The target is an amino acid ABC transporter substrate-binding protein of the PAAT family, from Psittacicella.

Target sequence: MSFLKKSLASCLLGLMSVSLVQANIPKTLVVGIEDGYYPYEYLDDKGNFTGFDVELIELICQELGINYRLDRGAFESLIPNLLFKKTDVVVSALSITDERKKRVNFTVPYVHPIPGVYLVNKESSYTNINELKTIGVQYGTTLQVYLDNQKLAGKLRTYPSFDTAMLDLKGGRVQTVFESLDVAGKYLNDPAQNLKVLGEPVYSPVISQGLGIAVRKDNPQLLEALNKAITTLEKNGTLKALKQKYNIVD

Starting minibinder sequence: MKHNYEEESFFEALEIIAEDDPELAQKYMDRFNRFKASPDAKNKEKYRKFMAEIAEEVIKYLGRNHFFRR

Predicted starting complex, target first:
């Protein structure tokens, strides 16, 4: 009896020691998530709460070997609730921004930053962007802000839409159009459009920073564990399949 | 070692408020200090209720003023 009680206590201490080894990774992850933002989180036709973020949470928690509970609420309360330790993380199509990084940490993006590309006619002889005199860009976009920051403002011609800019590209009235790769892809993937990308895709936090999981700054072990889970899901193709299911192109 | 995570979170939130509205942050701190000096602070249920109420006010303020944009 006494020996069995000591062995049981040692097993319980062993289980608690395993939990203490992961001291900042809870057995049940409390996830702040907004009530609706299709296709990331929403109620389906049967009234089930689902979406890309909901399935991602499930997959991540399976990788970590932990349970989860959704704490649904208004978007503006998600980070304050995290800071007050009412939740462990925020997973809610939350853009990684410099302002938010002042208050919380983010995982690596689970929806990657989408680069900008310089589209040119396939026959063009340009070899680098420094040769360009005129650059088409959609007015009021982060793409325009990026180009302004590159001291290219004097070269810009702004358009109300990507399609109107492309008409001028095809007509030779601008030498290039600068656009995000996901939007440009519908033109680039159609051989009849006769287009190519000049230079490398441009990655900038001004253009896009991606979507990340928010974590308090005092929990770097949870941040590291989440990053490993996201990286695993990316490398094994699970994250790509989930993005395809929800028509998320990054 | 006893960690009062609710008080730590409250103080951290007041630092955020103070960046934009130091008078409001001071008002919350004064309210907290007055409660802590009172006999009610030694009552576990009254302490929990006070902290829950003041945290909720601060959470709403932060949401409306710092975290409302997507």
């Amino acid at each position: 009896m006494s020996f069995l009680k000591k062995s049981l206590a040692s097993c319980l201490l062993g289980l608690m020691s395993v939990s203490l080894v992961q001291a900042n990774i809870p057995k049940t992850l409390v996830v702040g998530i907004e009530d609706g933002y299709y296709p990331y989180e929403y109620l389906d036709d049967k009234g089930n709460f689902t979406g890309f973020d909901v399935e991602l949470i499930e997959l991540i928690c399976q990788e970590l070997g932990i349970n989860y509970r959704l704490d649904r609420g208004a978007f503006e309360s998600l980070i304050p609730n995290l800071l007050f330790k009412k939740t462990d993380v925020v997973v809610s199509a939350l853009s990684i921004t410099d302002e938010r990084k002042k208050r919380v940490n983010f995982t690596v993006p689970y929806v990657h930053p989408i680069p900008g590309v310089y589209l040119v006619n396939k026959e063009s002889s340009y070899t680098n962007i420094n040769e360009l005199k005129t650059i088409g860009v959609q007015y009021g976009t982060t793409l325009q802000v990026y180009l302004d920051n590159q001291k290219l403002a004097g070269k810009l011609r702004t358009y109300p839409s990507f399609d109107t800019a492309m008409l001028d590209l095809k007509g030779g009235r601008v030498q290039t159009v600068f656009e995000s790769l996901d939007v440009a892809g519908k033109y680039l993937n159609d051989p009849a459009q006769n287009l190519k990308v000049l230079g490398e895709p441009v990655y900038s936090p001004v253009i896009s920073q991606g979507l990340g999981i928010a974590v308090r700054k005092d929990n770097p072990q949870l941040l590291e564990a989440l990053n490993k889970a996201i990286t695993t899901l990316e490398k094994n193709g699970t994250l790509k399949a989930l993005k395809q299911k929800y028509n998320i192109v990054d | 070692m006893k960690h009062n995570y609710e008080e730590e979170s409250f103080f951290e939130a007041l630092e955020i408020i103070a960046e934009d509205d130091p008078e409001l942050a001071q008002k919350y701190m004064d309210r907290f200090n007055r409660f802590k000096a009172s006999p009610d602070a030694k009552n576990k249920e009254k302490y929990r209720k006070f902290m829950a109420e003041i945290a909720e006010e601060v959470i709403k303020y932060l949401g409306r003023n710092h975290f409302f944009r997507r």

All structures and binding effects described here were computed, and none was measured.

The first mutant combined F10V and A55D. In the starting binder, F10 in helix 1 only grazed the target's F84, while A55 in helix 3 packed against it. Predicted binding was greatly reduced, and the mutant could not be placed on the target with confidence. A charged aspartate pressed against an aromatic ring is a plausible cause, but the loss of bulk at position 10 may also have mattered.

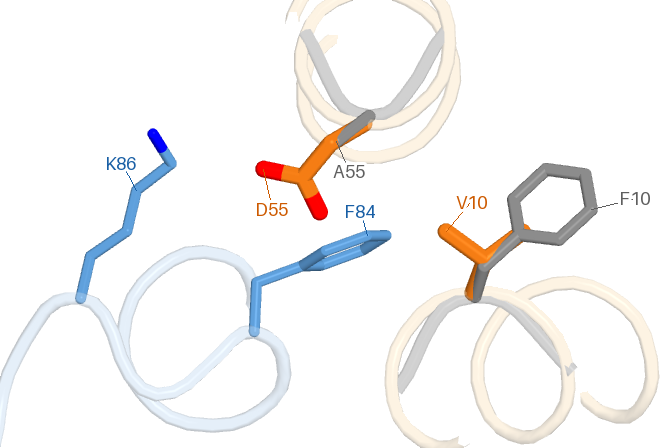
A55D and F10V are overlaid on the earlier pose near target F84 and K86, with old side chains gray, new ones orange and target residues blue. The close-ups each come from a single predicted structure, whose polar contacts are dashed; the text follows the consensus of the predictions, so the two can differ.

Y5W enlarged an aromatic residue in the binder's N-terminal loop, where the tyrosine lay against the target's K85. Predicted binding was essentially unchanged. Tryptophan made the same contact, suggesting that either ring could rest on the lysine's hydrocarbon stem. The starting design remained the current lead.

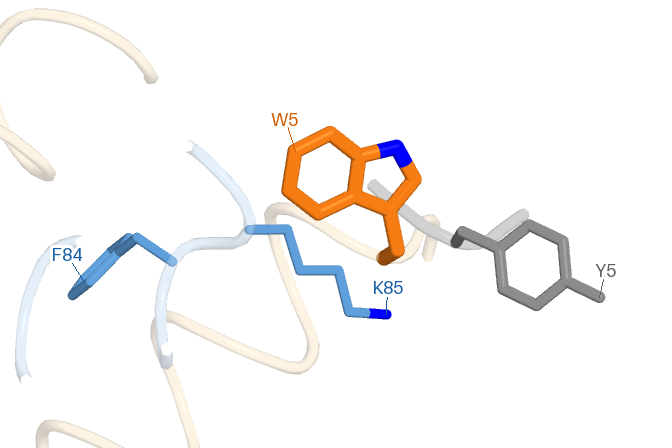
Y5W is shown with target F84 and K85.

L62V shortened a helix 3 side chain that packed against the target's P80. Computed binding went down sharply, and no reliable pose emerged. Valine is still hydrophobic, but it has less reach than leucine and its branching close to the backbone suits a helix less well. Either property could have undermined the fit against the proline.

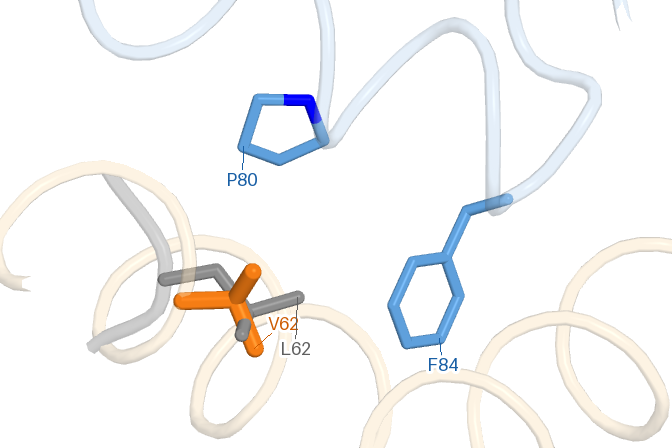
L62V is superimposed on the earlier pose beside target P80 and F84.

S9I and E19K came together in helix 1. S9 had hydrogen-bonded to the backbone of target L83 and packed against F84, and E19 had formed a salt bridge with target R103. The result was a large predicted loss, with no dependable model of the complex. Isoleucine has no hydroxyl for the hydrogen bond, and lysine would bring a positive charge toward the arginine. Either could have been enough.

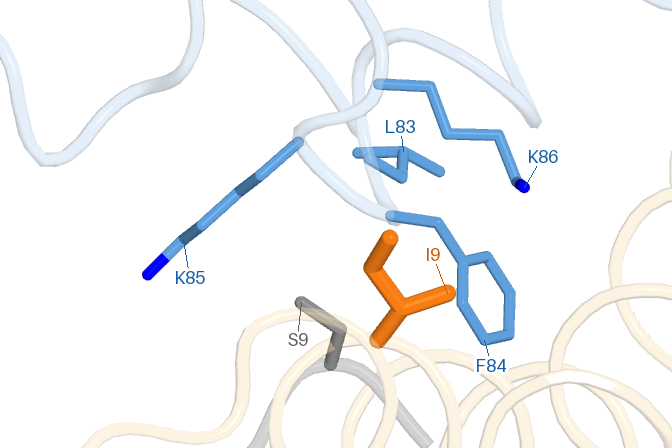
S9I is laid onto the earlier pose with target L83, F84, K85 and K86.

F67Y and R69K altered the binder's C-terminal loop. F67 had nestled against target I79, P80 and R103, while R69 made a backbone hydrogen bond to target R100. This mutant was predicted to bind more weakly. The pose shifted, leaving Y67 just brushing target V145 and K69 without a lasting contact. The added hydroxyl may have suited the largely nonpolar site poorly, though the pairing left the cause open.

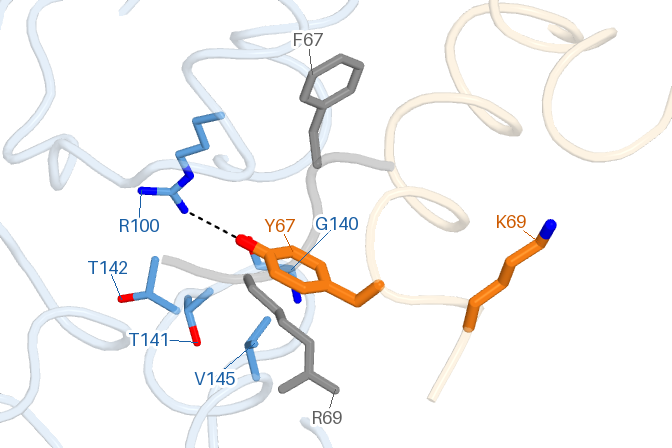
F67Y and R69K are shown with the old binder laid onto the new pose, near target R100, G140, T141, T142 and V145.

E12L and E15D replaced two helix 1 glutamates, neither of which touched the target consistently. Predicted binding was improved. L12 made light contact with target L83, while D15 stayed out of the interface. A little extra hydrophobic cover may have helped, but so faint a contact explained little, and neither mutation was tested alone. Both were carried forward in what became the current lead.

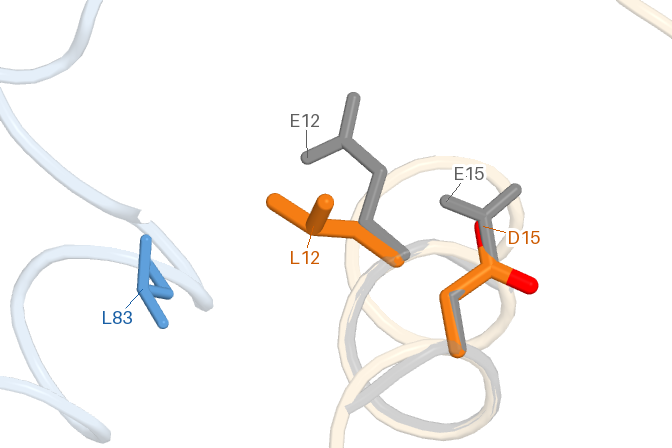
E12L and E15D appear near target L83, with the old binder fitted to the new pose.

H3Y changed a histidine in the N-terminal loop that had no persistent contact with the target. It brought a large predicted gain. Y3 packed against target K86, while the binder's I59 lost its contact with that lysine. The larger ring probably offered a good surface for the lysine's long side chain and helped secure the loop. H3Y joined E12L and E15D in the current lead.

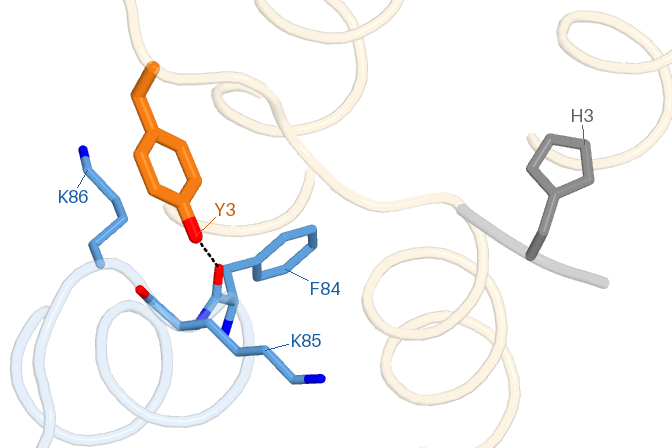
H3Y is shown beside target F84, K85 and K86, with the old binder placed on the new pose.

The next mutant paired S9D with M29F. S9 supplied the hydrogen bond to the target's L83 backbone and touched F84, whereas M29, in helix 2, had no regular partner on the target. The predicted effect was strongly negative. In a shifted pose, D9 packed against target F84 and K85 and formed a salt bridge with K85, while F29 stayed clear. The hydrogen bond was gone, and the new charge pair evidently did not offset the cost of these mutations.

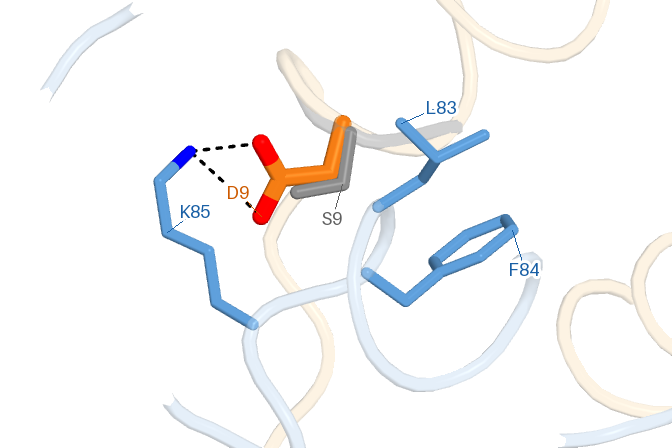
S9D is drawn with target L83, F84 and K85, the old binder overlaid on the new pose.

L62M revisited the leucine that rested on target P80. Computed binding went down. Methionine still reached the proline, but the binder's F68 lost its contact with target G140. Taken with the valine result, this suggested that hydrophobicity was not enough and that leucine's particular shape mattered, perhaps in positioning the loop that follows helix 3.

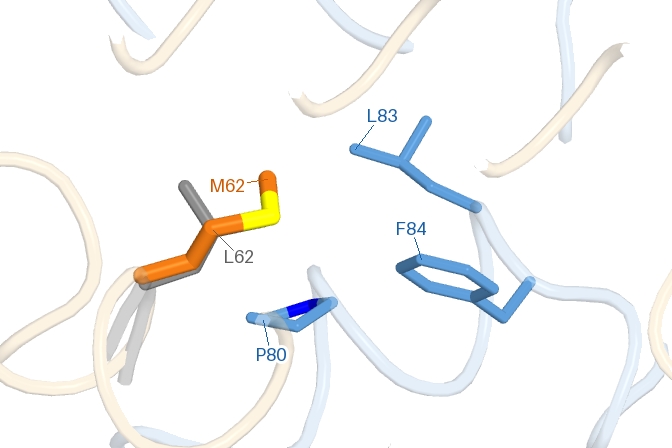
L62M is shown against target P80, L83 and F84, with the old binder aligned to the new pose.

Q26E and Y28F changed two helix 2 residues that made no sustained contact with the target. Predicted binding was about the same. Neither new side chain joined the interface, consistent with modest substitutions away from the binding surface, and the pair was not kept.

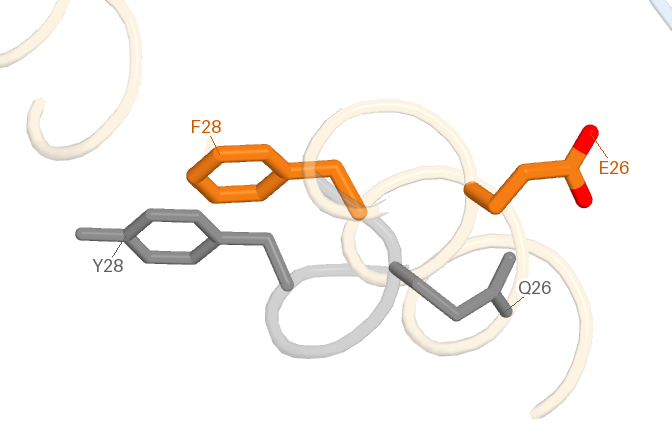
Q26E and Y28F are shown, with no target residue near enough to draw.

Q26E was then combined with L62M, again altering one residue away from the target and one packed on its P80. Predicted binding was reduced. E26 made no contact and M62 kept the proline, but the C-terminal loop rearranged. The binder's F67 left target I79, P80 and R103, and its neighbour F68 took over I79 and P80. Since L62M had caused a loss by itself, it was the likelier cause, and both mutants carrying it showed a disturbed loop.

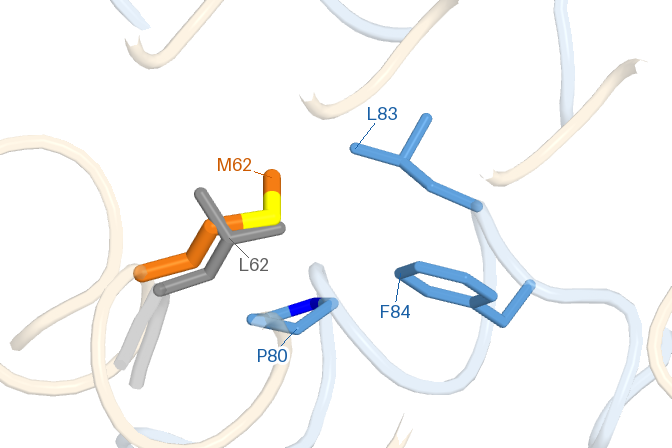
L62M appears with target P80, L83 and F84.

S9D was next made alone, replacing the serine that bonded to the backbone of target L83 and lay against F84. It produced a predicted loss, smaller than when it accompanied M29F. D9 again touched target F84 and K85 and formed the salt bridge with K85. Serine can donate a hydrogen bond to a backbone carbonyl, whereas charged aspartate cannot, and a salt bridge to a flexible lysine was apparently a poor exchange.

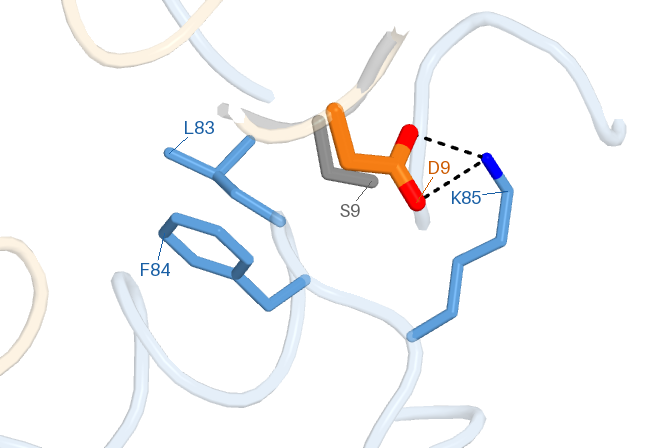
S9D is shown next to target L83, F84 and K85.

Another mutant joined the same S9D mutation, at the L83 and F84 contact, to K60E, at a helix 3 position with no stable target contact. It was predicted to bind more weakly than the current lead. D9 repeated its interactions with target F84 and K85, and E60 found no partner. The loss resembled that of S9D alone, so the charge reversal at position 60 seemed to matter little.

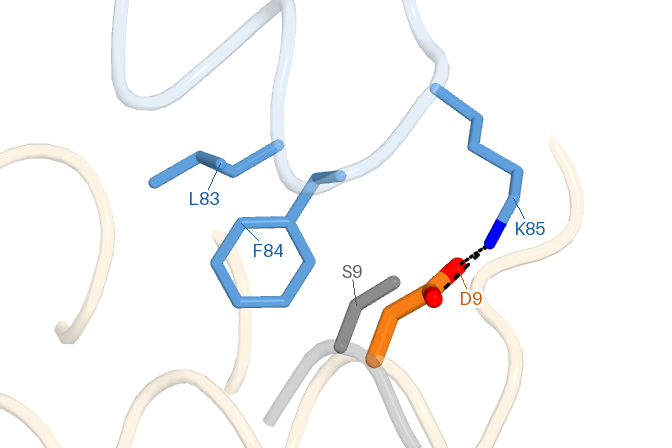
Target L83, F84 and K85 are drawn alongside the S9D mutation.

I16P replaced a helix 1 isoleucine that packed along target R103. Predicted binding was severely reduced, and the complex could not be modelled confidently. Proline lacks the backbone NH needed for helical hydrogen bonding. Besides removing the isoleucine's packing surface, it probably distorted the helix that presents S9, A13 and E19 to the target.

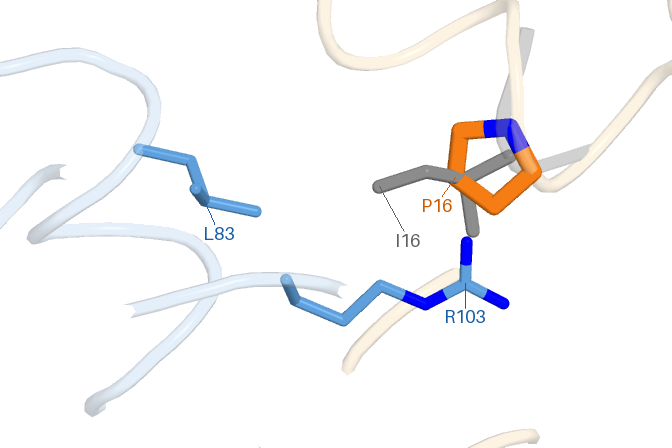
I16P is overlaid on the earlier pose near target L83 and R103.

F67N put a small polar residue in place of the ring that, in the current lead, contacted target I79, P80, L83 and R103. The predicted effect was negative. N67 moved to target E99 and made a backbone hydrogen bond to R100. The binder's F68 gave up target G140 and filled in against I79, P80 and R103. That replacement suggested a site that favors a nonpolar ring, although borrowing the neighbouring one did not fully compensate.

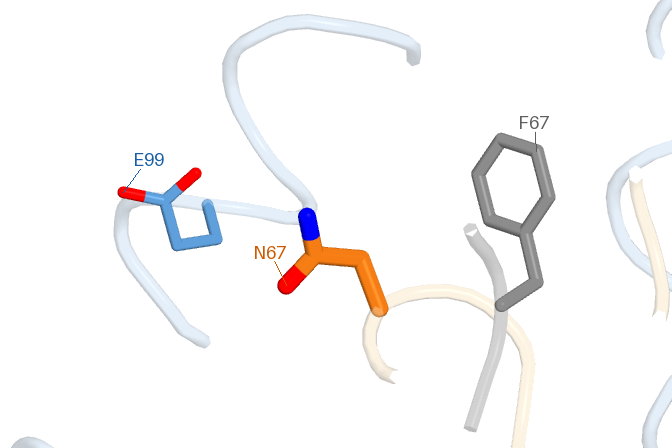
F67N is shown near target E99, with the old binder superimposed on the new pose.

Q26E and K36M were made together in helix 2, where neither original residue held a contact with the target. Computed binding went down steeply. The new residues also stayed off the target, but the binder's E56 lost its salt bridge with target K86, and I59 regained its packing on that lysine. The earlier neutral pair containing Q26E cast suspicion on K36M, though it was never isolated. The contacts did not readily explain so large a loss, and an indirect change in the binder's fold was one possibility.

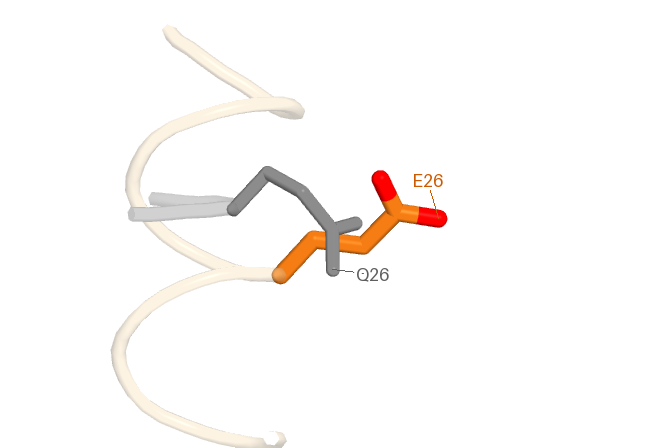
Q26E is shown, with no target residue within drawing range.

S9F introduced a large ring where serine had met target F84 and the L83 backbone. A large predicted loss followed, and no credible pose was found. Phenylalanine cannot make the side-chain hydrogen bond and was probably too bulky for the space. Every mutant that replaced S9 lost predicted binding, consistent with a need for a small hydrogen-bond donor.

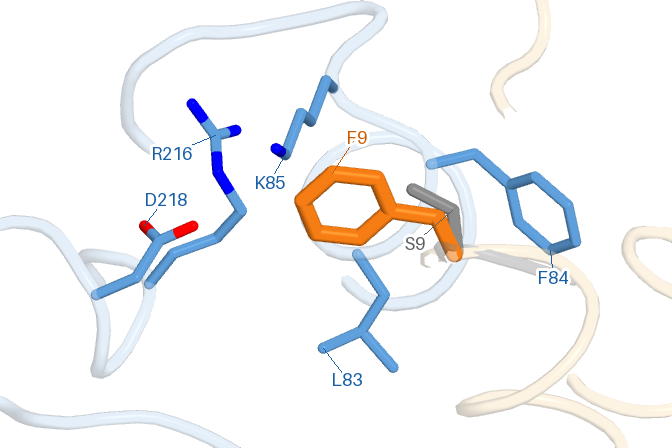
S9F is placed on the earlier pose with target L83, F84, K85, R216 and D218.

M29F was paired with R69L. In the current lead, M29 had no steady contact, and R69 only skimmed target F75, R100, G140 and T141. Predicted binding was effectively unchanged. F29 packed against target L4, while L69 packed on target G140, T141 and V145 and made backbone hydrogen bonds with R100 and G140. The added contacts brought no net benefit, perhaps because ordering flexible segments carries its own cost, and the mutant was not kept.

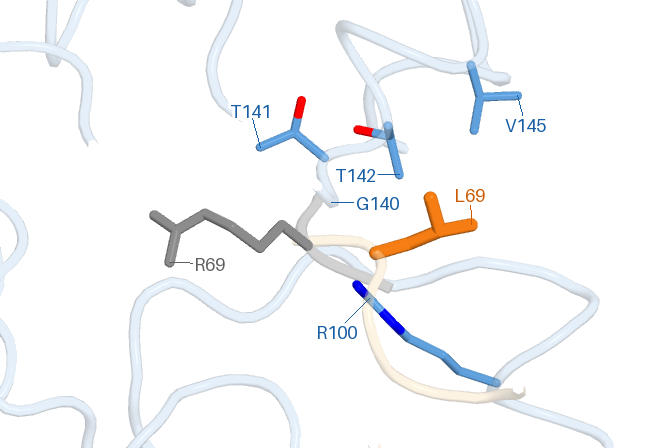
R69L is shown with target R100, G140, T141, T142 and V145, the old binder laid onto the new pose.

The best design overall carried H3Y, E12L and E15D. It had a confidently modelled interface and was predicted to bind much more tightly than the starting design.

Final sequence: MKYNYEEESFFLALDIIAEDDPELAQKYMDRFNRFKASPDAKNKEKYRKFMAEIAEEVIKYLGRNHFFRR

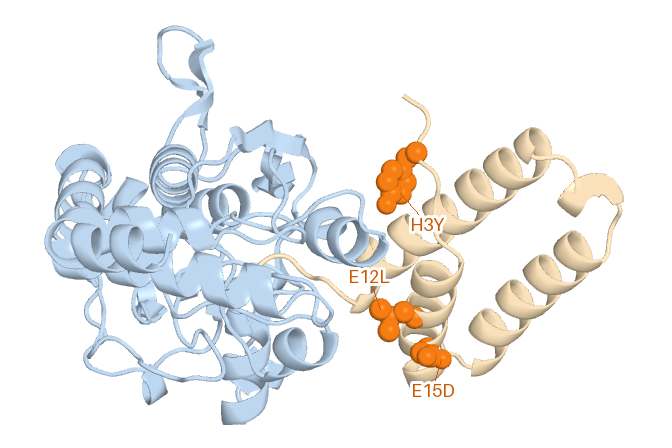
The whole final complex is shown with the target pale blue, the binder pale orange and the side chains that differ from the start as orange spheres.

The predictions favored a binder that closely covered the target's hydrophobic patch at I79, P80, L83 and F84. Binder A13, A55, V58 and I59 gathered around F84, and I59 also met P80. Position 62 did best with leucine against P80, position 67 with phenylalanine across I79, P80, L83 and R103, and position 9 with a small serine bonded to the L83 backbone.

Around that patch, the target's basic residues were met by packing surfaces and complementary charges. Tyrosine at binder position 3, against target K86, gave the clearest predicted gain, and position 5 accepted tyrosine or tryptophan. Binder E6, E56 and E19 paired with target K85, K86 and R103, with I16 also packing on R103. Binder R70 paired with target E34 and lay against Y37 and F75, though it was never varied. The combination of L12 and D15 was also favored.

The predictions argued against bulk or charge at binder position 9, proline within helix 1, valine or methionine at 62, and a small polar residue at 67. Paired mutations added more tentative warnings about aspartate at 55, lysine at 19, tyrosine at 67 and methionine at 36. Preserving the close fit over the hydrophobic patch while adding packing at its edge was the approach the predictions favored most.